Interviewer: The target is an ABC transporter substrate-binding protein from Burkholderiales, and these are the starting sequences.
Target: MFRHAILTISCLLAATAAQADTYPSRPITLVVPGPAGGTPDVVARMVADKLRTRLGQPVIVENKAGANGFIGSAAAAKAPADGYTLLMGFAQTMAVNPVTFKKLPYDPVKDFTAVARLVDFELALATPASVPAASLGELVSWLRAGRGKYSYGSFGAASPSQFAGDMFNRKAQLDMQHVPYKGSAPLVTDLVGGQVQFGFVVLQVAQQLAQGGKLKILAVTGARRQPAAPGVPTMTEAGYPDVNATGWYGLYAPQGTPAAVVNKLDEAVGQVMKDADVQRKLVEQGVNPAYAGHDALAAYTRSEIARWRDIVAQTGFSAQD
Starting binder: MLTEEELLEKYARALYRAMEKLGIDPGLTFEEFKKRYDEDHQFENKYPPETIVAAVEELLKER

Co-folded model of the target and the binder:
């Protein structure tokens, strides 16, 4: 009688503990504040597919595009802090928006906890092939000689492309007009046609057009030369250290998500990002693997907000409504 | 001279056709895609390099 009672209690306690402690015990939603087929979506789906294997539950990508990433970011900010709703954050949504808009429906620092940094990418300063400059120094001399005649483009107003151009324009004392485009394709089309004399575009896009002789690449943003373009100097090497527009993606969870959940997600992401096949596929999508753990991403998010605040202030940009 | 609305349609269609050629399903009709493009066009470059280059080729053909 006594031994049967002990066994019954032990089985009941074991079953209860197993049910209470398992994360994840159901599908995870990964909110992407951008369109299906876009680079953030492709990266998110690639990572989500590999996370399913390591976590034992599906990670379902949900695209919530619109309003400069406000819609998806705000939806994720309001989600339960239980690890079942995550956000794909970008440089634009997590660092640039807070300093370029007067009001945001989310706070990147207060509403979220960092999970893991995923990827980064650089912009290239590209010119039409017809521009008679082979270096950034030659470009500056040429632009100054034609002062009042030339303009530069960006792939969107209040974008990293605009601010890189604005800072270069200011620091090189070019006094050029900015032309905001409605995306990278129209910007690059007008670069090829010579309608604008330079623009900051994603490096891998500029490289494909440069290989075809349609564009020239004179410098890249970021701290280090890119392995894919080793002969191209950084803006820093060329004398413009303040022109830095590194793009990046990271995973975030709602503020208050338990540390144990964040640690499990971070560890799983770290394993996914070590996979050589994942790394190769990311490079094919025009991004560099750049994994960093949750503490590093948290610090990076704050430093990026501060850096973009300084850039925006130096360019004289006024925050938008 | 094209109006702003005509330019947005031109740009959205070039990108939509580029995605079709590459076998990328946006999960939207063209009209839904155009609406999303109009709402998000000012956002940082969100499309893979191969897709952007294909869209540039579409736009250059129309010049």
């Amino acid at each position: 009688m006594f031994r049967h009672a002990i066994l019954t209690i032990s089985c009941l306690l074991a079953a209860t503990a197993a049910q209470a402690d398992t994360y994840p015990s159901r599908p995870i939603t990964l909110v992407v504040p951008g369109p299906a087929g876009g680079t953030p979506d492709v990266v998110a789906r690639m990572v989500a597919d590999k996370l399913r294997t390591r976590l034992g539950q599906p990670v379902i990508v949900e695209n919530k595009a619109g309003a400069n990433g406000f819609i998806g970011s705000a939806a994720a900010a309001k989600a339960p802090a239980d690890g079942y709703t995550l956000l794909m954050g970008f440089a634009q949504t997590m660092a640039v928006n807070p300093v370029t808009f007067k009001k945001l429906p989310y706070d990147p620092v207060k509403d979220f906890t960092a999970v893991a940094r995923l990827v980064d990418f650089e912009l290239a300063l590209a010119t039409p092939a017809s521009v008679p400059a082979a270096s950034l120094g030659e470009l500056v001399s040429w632009l100054r000689a034609g002062r009042g005649k030339y303009s530069y483009g960006s792939f969107g107003a209040a974008s990293p492309s605009q601010f890189a151009g604005d800072m270069f324009n200011r620091k090189a004392q070019l006094d050029m007009q900015h032309v905001p485009y409605k995306g990278s394709a129209p910007l690059v089309t007008d670069l090829v046609g010579g309608q604008v004399q330079f623009g900051f575009v994603v490096l891998q896009v500029a490289q494909q057009l440069a290989q075809g002789g349609k564009l020239k690449i004179l410098a890249v943003t970021g701290a280090r030369r890119q392995p894919a373009a080793p002969g191209v100097p950084t803006m820093t090497e060329a004398g413009y250290p303040d022109v830095n527009a590194t793009g990046w993606y990271g995973l975030y969870a709602p503020q208050g998500t338990p540390a144990a959940v964040v640690n499990k997600l971070d560890e799983a992401v770290g394993q996914v990002m070590k996979d050589a096949d994942v790394q190769r596929k990311l490079v094919e999508q025009g991004v560099n693997p750049a994994y960093a753990g949750h503490d590093a991403l948290a610090a990076y998010t704050r430093s990026e907000i501060a850096r973009w605040r300084d850039i925006v202030a130096q360019t004289g940009f006024s925050a938008q409504d | 001279m094209l109006t702003e609305e005509e330019l947005l349609e031109k740009y959205a269609r070039a990108l939509y056709r580029a995605m079709e050629k590459l076998g990328i399903d946006p999960g939207l009709t063209f009209e839904e895609f155009k609406k999303r493009y109009d709402e998000d066009h000012q956002f940082e470059n969100k499309y893979p390099p191969e897709t952007i280059v294909a869209a540039v080729e579409e736009l250059l053909k129309e010049r």
Every structure and every binding effect we discuss is the product of computation; none has been measured at the bench. The first variant puts alanine in place of Leu59. What does that leucine do beforehand?

Designer: Leu59 is a binder residue in the fourth helix, and it packs against Ala185, Pro186 and Thr189 of the target. The replacement is disfavored by the calculation, by a plain margin, so the starting design remains the incumbent. Alanine keeps only a marginal contact with the target's Thr189. The likely reason is size: the short side chain leaves much of a nonpolar contact unfilled.

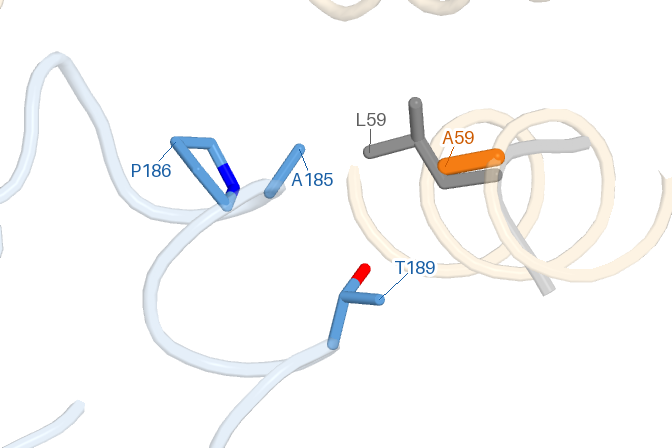
Leucine (gray) and its alanine replacement (orange) at binder position 59, with target residues Ala185, Pro186 and Thr189 in blue. These views use one predicted model apiece and draw its polar contacts as dashes; the text counts only contacts that most of the models share.

Interviewer: Next comes tyrosine in place of Glu39, in the second helix. What is near it?

Designer: Not much. Glu39 sits at the rim, just grazing the target's Gly66, Ala67 and Asn68. By the score, this variant is neither superior nor inferior to the incumbent, which therefore stays. The tyrosine grazes the same three residues and gains no firm hold on any of them. An acid and a large aromatic ring appear interchangeable here, probably because neither is much engaged.

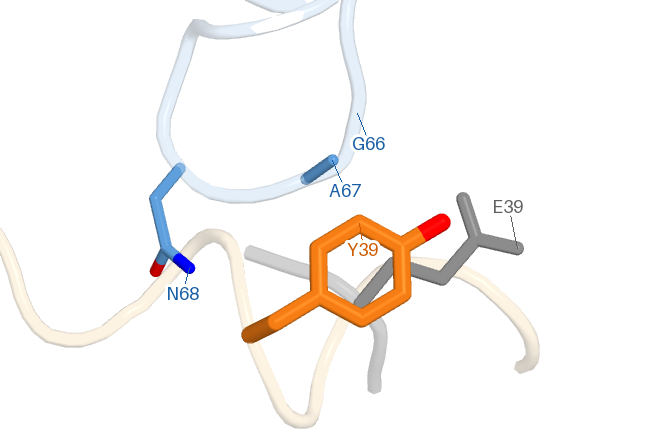
Tyrosine in place of Glu39, near target residues Gly66, Ala67 and Asn68.

Interviewer: Back to position 59, this time with tyrosine in place of Leu59. The incumbent still has the leucine there, against Ala185, Pro186 and Thr189. Does a bigger side chain do the job?

Designer: It is predicted to impair binding, again plainly, and the incumbent is unchanged. The tyrosine holds on to the target's Thr189 but gives up Ala185 and Pro186. Elsewhere, the binder's Glu44 picks up contacts with Gly183 and Ser184, while Asp40 loses its hydrogen bond to the backbone of Gly66. Tyrosine is bulkier than leucine and carries a polar hydroxyl, so it may simply suit this nonpolar spot less well.

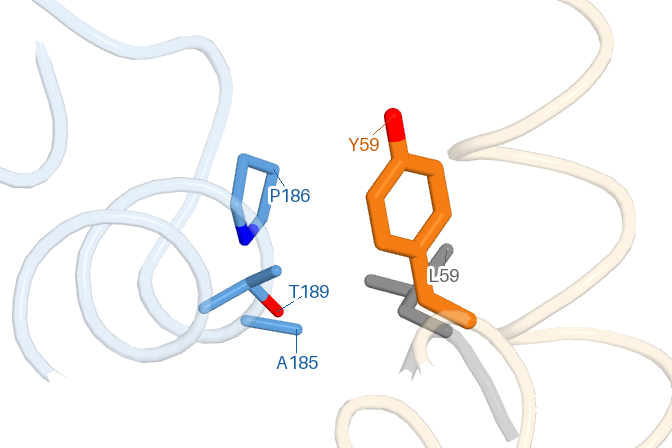
Tyrosine in place of Leu59, with target residues Ala185, Pro186 and Thr189.

Interviewer: The neighbouring residue is also a leucine. What about tyrosine in place of Leu60?

Designer: In the incumbent, Leu60 lies near the end of the fourth helix and packs on Thr189 and Val192 of the target. This replacement is strongly disfavored by the calculation, a large drop, and it is not carried forward. The model doesn't settle on a reliable placement for the variant, so there are no new contacts to interpret. One cautious guess is that the larger, more polar ring is poorly accommodated where leucine fits.

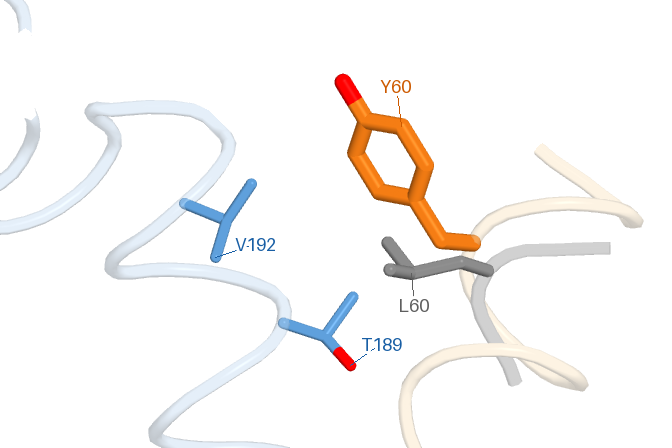
Tyrosine in place of Leu60, with target residues Thr189 and Val192.

Interviewer: Now a loop residue: glutamine in place of Tyr47. What is at stake?

Designer: The tyrosine ring lies over the target's Pro35, Gly37 and Gly38, and the residue's own backbone hydrogen-bonds to Thr39. The score barely separates the variant from the incumbent, so nothing changes hands. Glutamine loses the ring's packing but keeps the backbone hydrogen bond. Nearby, Asp40 exchanges its contacts with Gly66 for a hydrogen bond to Gln92 and packing on Asn68. Those new polar contacts may offset the lost ring, though the model can't prove that.

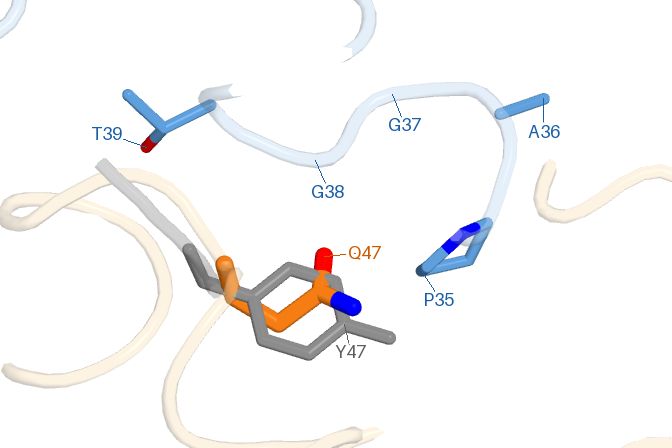
Glutamine in place of Tyr47, with target residues Pro35, Ala36, Gly37, Gly38 and Thr39.

Interviewer: At the far end of the binder, the variant has leucine in place of Arg63. What does the arginine contribute?

Designer: Its side chain hydrogen-bonds to the backbone of the target's Thr189 and packs against the same residue. With leucine there, the variant is inferior by the score, plainly so, and the incumbent holds. Leucine just brushes Thr189 and can't form a side-chain hydrogen bond. A greasy side chain that finds little to cover at the edge of an interface is a likely liability.

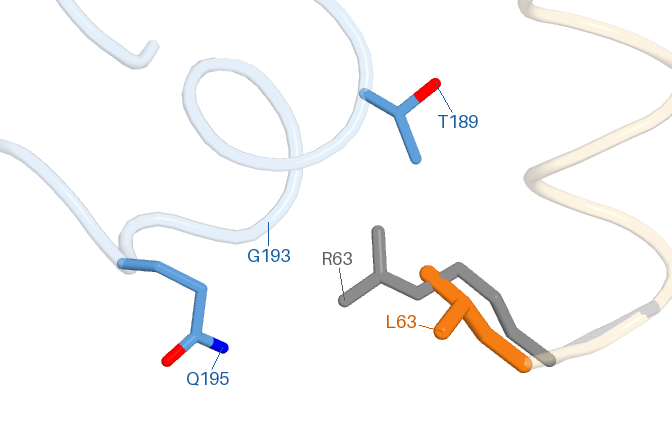
Leucine in place of Arg63, with target residues Thr189, Gly193 and Gln195.

Interviewer: Then methionine in place of Ile52, which swaps one nonpolar side chain for another. Where does the isoleucine sit?

Designer: It is in the fourth helix, packed against Ser184 and Val205 of the target. The swap looks mild, yet it is predicted to impair binding severely, and the incumbent stays. Methionine still packs on both Ser184 and Val205, so the direct contacts don't explain the size of the drop. Some contacts shift elsewhere, including the loss of Tyr47's backbone hydrogen bond to Thr39. Methionine's floppier chain may also fit less neatly than compact isoleucine.

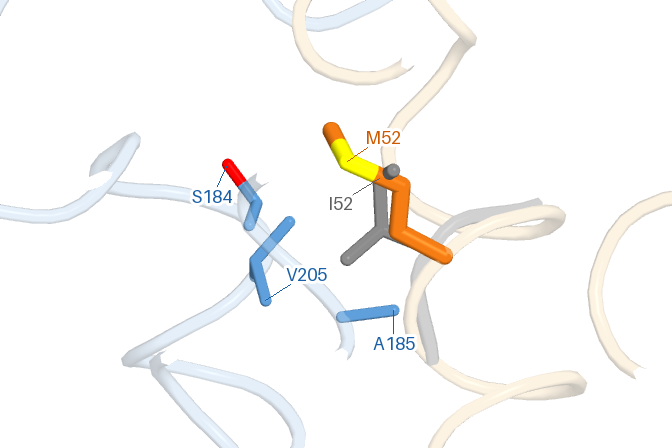
Methionine in place of Ile52, with target residues Ser184, Ala185 and Val205.

Interviewer: Methionine appears again, now in place of Lys46 in the third helix. What does the lysine touch?

Designer: Its only listed contact is a hydrogen bond between its backbone and that of the target's Thr39; the side chain has no steady partner. The variant is favored by the calculation, by a plain margin, and becomes the new incumbent. Methionine keeps the backbone pairing with Thr39 and adds side-chain packing on Gly34, Pro35 and Phe90. That patch of the target is largely nonpolar, so an uncharged, greasy chain probably suits it better than a lysine.

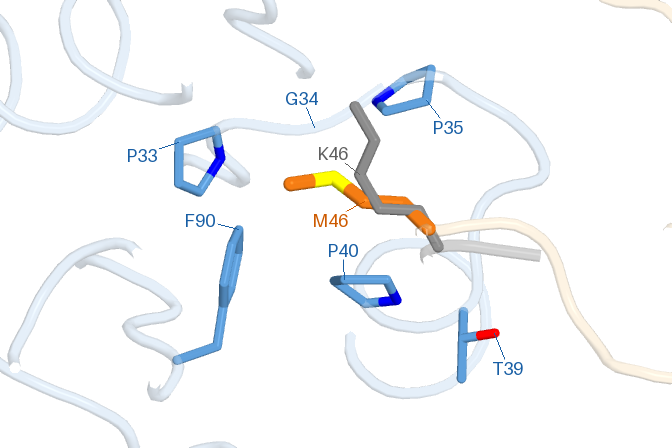
Methionine in place of Lys46, with target residues Pro33, Gly34, Pro35, Thr39, Pro40 and Phe90.

Interviewer: So everything from here on carries Met46. The next variant has histidine in place of Arg63. Is the arginine still doing the same work?

Designer: Not quite. In this incumbent it packs on the target's Thr189 and forms a salt bridge with Asp190. Even so, the calculation sees no real difference between the two, and the incumbent is kept. Histidine has no lasting contact with the target at all. Arginine's contacts therefore seem to be worth little overall, and a polar residue at this edge may be tolerated even when it touches nothing.

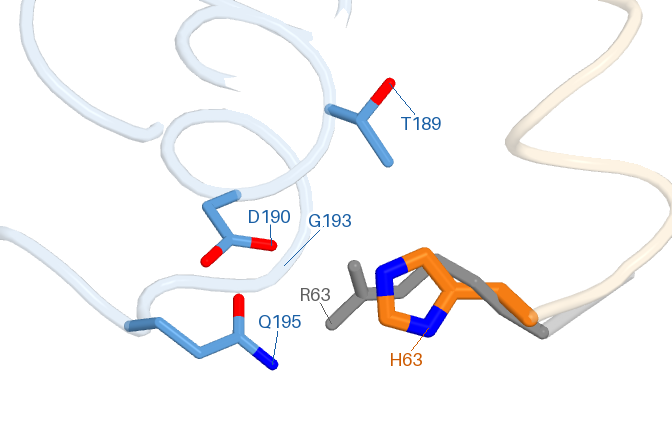
Histidine in place of Arg63, with target residues Thr189, Asp190, Gly193 and Gln195.

Interviewer: Turning to the second helix, we have aspartate in place of Tyr37. A negative charge near a lysine sounds reasonable. What does the tyrosine do?

Designer: It packs on the target's Lys182, and its side chain hydrogen-bonds to that residue's backbone. The aspartate variant is inferior by the score, a plain loss, and goes no further. Aspartate makes no stable contact with the target, and the neighbouring Asp38 loses its own salt bridge with Lys182. The short acid probably can't replace the broad contact of an aromatic ring, whatever its charge promises.

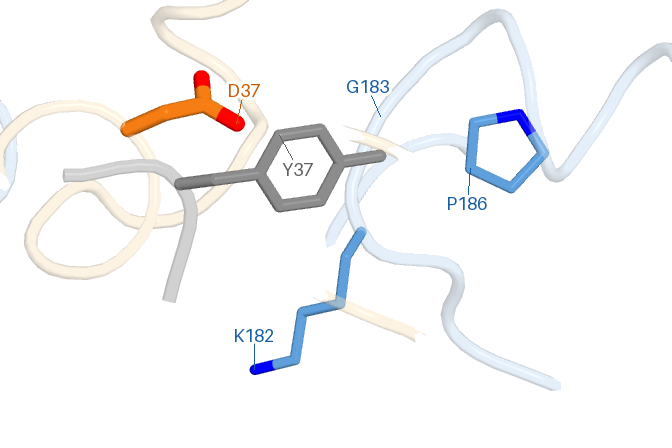
Aspartate in place of Tyr37, with target residues Lys182, Gly183 and Pro186.

Interviewer: Position 52 returns, with proline in place of Ile52. What is the isoleucine touching by now?

Designer: Ser184, Ala185 and Val205; the contact with Ala185 arrives along with Met46. Proline here is heavily disfavored by the calculation, and the incumbent stands. Only the packing on Val205 survives. Proline's small, rigid ring likely covers less of the target than isoleucine's branched chain does.

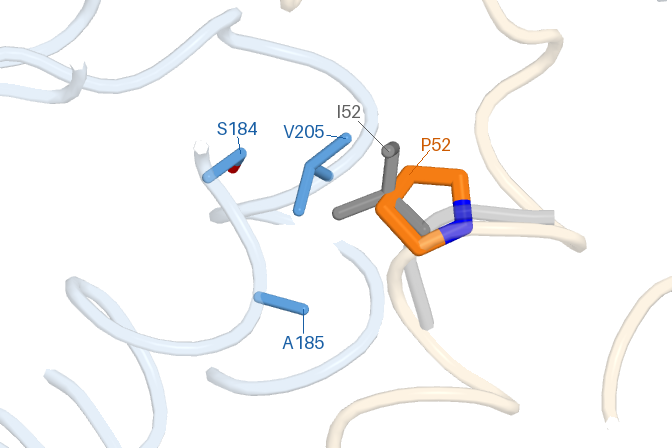
Proline in place of Ile52, with target residues Ser184, Ala185 and Val205.

Interviewer: A subtler one follows: phenylalanine in place of Tyr11, in the first helix. That removes a single hydroxyl group.

Designer: Yes, and in the incumbent the tyrosine packs on the target's Pro186, with no hydrogen bond to the target recorded. The replacement is predicted to impair binding, by a plain margin, so Tyr11 remains. Phenylalanine packs on Pro186 just as before, and the contacts at this position don't account for the loss. Some interactions change elsewhere, such as Ile52 losing Ala185, but whether they matter is unclear.

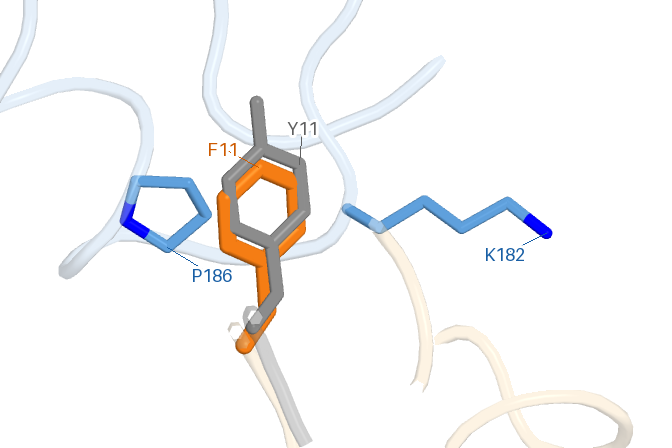
Phenylalanine in place of Tyr11, with target residues Lys182 and Pro186.

Interviewer: And tyrosine in place of Ile52? The isoleucine is still on Ser184, Ala185 and Val205.

Designer: That variant is also inferior by the score, plainly, though the drop is not as large as with methionine or proline. The incumbent is retained. Tyrosine stays on Ser184 and Val205 but loses Ala185, and Tyr47 gives up its packing on Gly37 and Gly38. A large ring with a polar tip is probably a poorer match here than a compact, wholly nonpolar side chain.

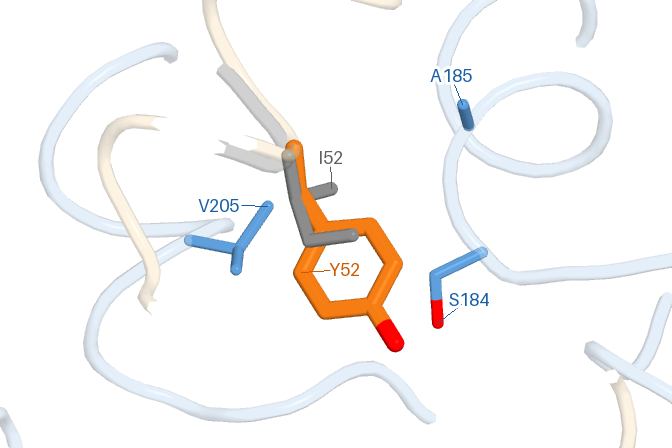
Tyrosine in place of Ile52, with target residues Ser184, Ala185 and Val205.

Interviewer: What about leucine in place of Met46, the residue that came in with the current incumbent?

Designer: Met46 packs on Gly34, Pro35 and Phe90 and bonds to Thr39 through its backbone. Swapping in leucine leaves the score essentially where it is, so methionine stays. Leucine packs only on Pro35, keeps the backbone pairing with Thr39, and is accompanied by a new contact between Leu60 and Thr189. Both side chains are nonpolar and similar in size, which may be what this position mainly asks for.

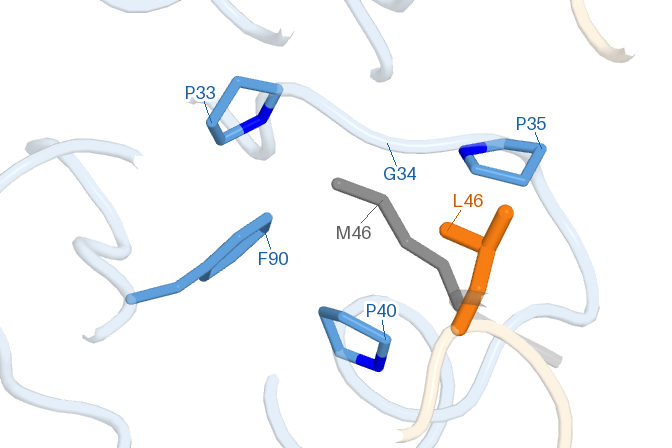
Leucine in place of Met46, with target residues Pro33, Gly34, Pro35, Pro40 and Phe90.

Interviewer: Next is glutamate in place of His41, in the loop before the third helix. What does the histidine offer?

Designer: In the incumbent, just a hydrogen bond from its backbone to the target's Asn68. The glutamate variant is superior by the score, by a plain margin, and takes over as the incumbent. The backbone hydrogen bond remains, and the new side chain forms a salt bridge with Lys182. Opposite charges offer a simple explanation: the acid gives the target's lysine a partner that histidine does not.

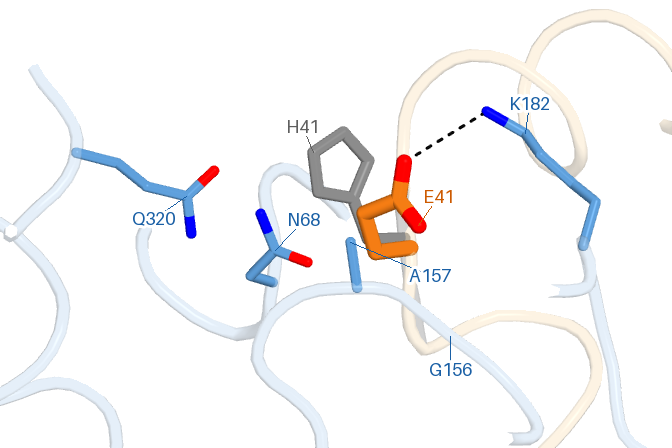
Glutamate in place of His41, with target residues Asn68, Gly156, Ala157, Lys182 and Gln320.

Interviewer: With Met46 and Glu41 both in place, consider asparagine in place of Pro49, at the start of the fourth helix.

Designer: The proline packs on Gln204, Val205 and Gly286 of the target. Asparagine is neither favored nor disfavored to any meaningful degree, and the incumbent keeps its proline. The newcomer still packs on Gln204 and Val205, and adds hydrogen bonds to Gln204 and to the backbone of Gln285. Polar groups give up hydrogen bonds with water when they bind, which may be why these extra bonds bring no net gain.

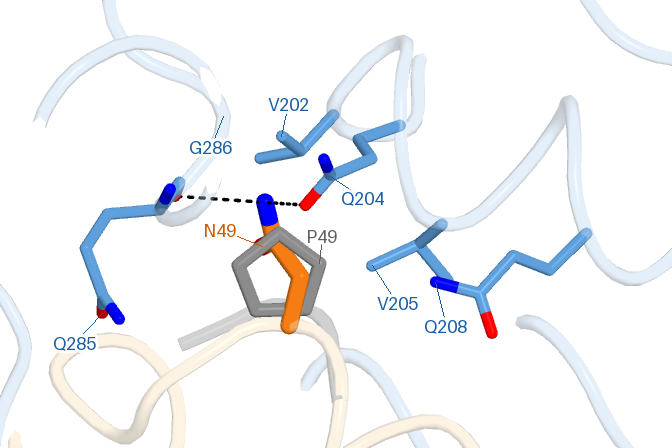
Asparagine in place of Pro49, with target residues Val202, Gln204, Val205, Gln208, Gln285 and Gly286.

Interviewer: Which design comes out on top?

Designer: The one with methionine at 46 and glutamate at 41, otherwise identical to the start. It is predicted to improve binding by a large margin over the starting design.
Final binder: MLTEEELLEKYARALYRAMEKLGIDPGLTFEEFKKRYDEDEQFENMYPPETIVAAVEELLKER

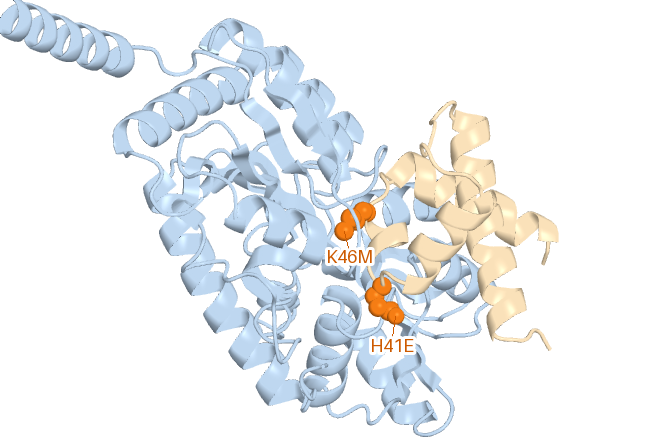
The whole final complex, with the target in pale blue, the binder in pale orange, and the side chains at positions 41 and 46 as orange spheres.

Interviewer: What, then, does this target want from a binder?

Designer: The predictions favor a nonpolar fourth helix. Ile52 sits against Ser184, Ala185 and Val205, and methionine, proline and tyrosine all fare worse there. Leu59 covers Ala185, Pro186 and Thr189, where alanine looks too small and tyrosine a poor fit. Leu60 is best left alone too, although tyrosine is its only tested alternative.

Position 46 calls for a medium-sized nonpolar side chain facing Gly34, Pro35 and Phe90; methionine and leucine score alike, and methionine beats lysine. Around Lys182, the predictions favor an acid that can reach it, as Glu41 does, together with the tyrosine at 37. Aspartate at 37 shows that a negative charge nearby is not enough. Tyr11 is also worth keeping, for reasons the contacts don't reveal.

Positions 39, 47 and 49 look more forgiving, at least for the single replacement tried at each. At 63, histidine matches arginine while leucine does worse, so a greasy side chain at that edge is best avoided.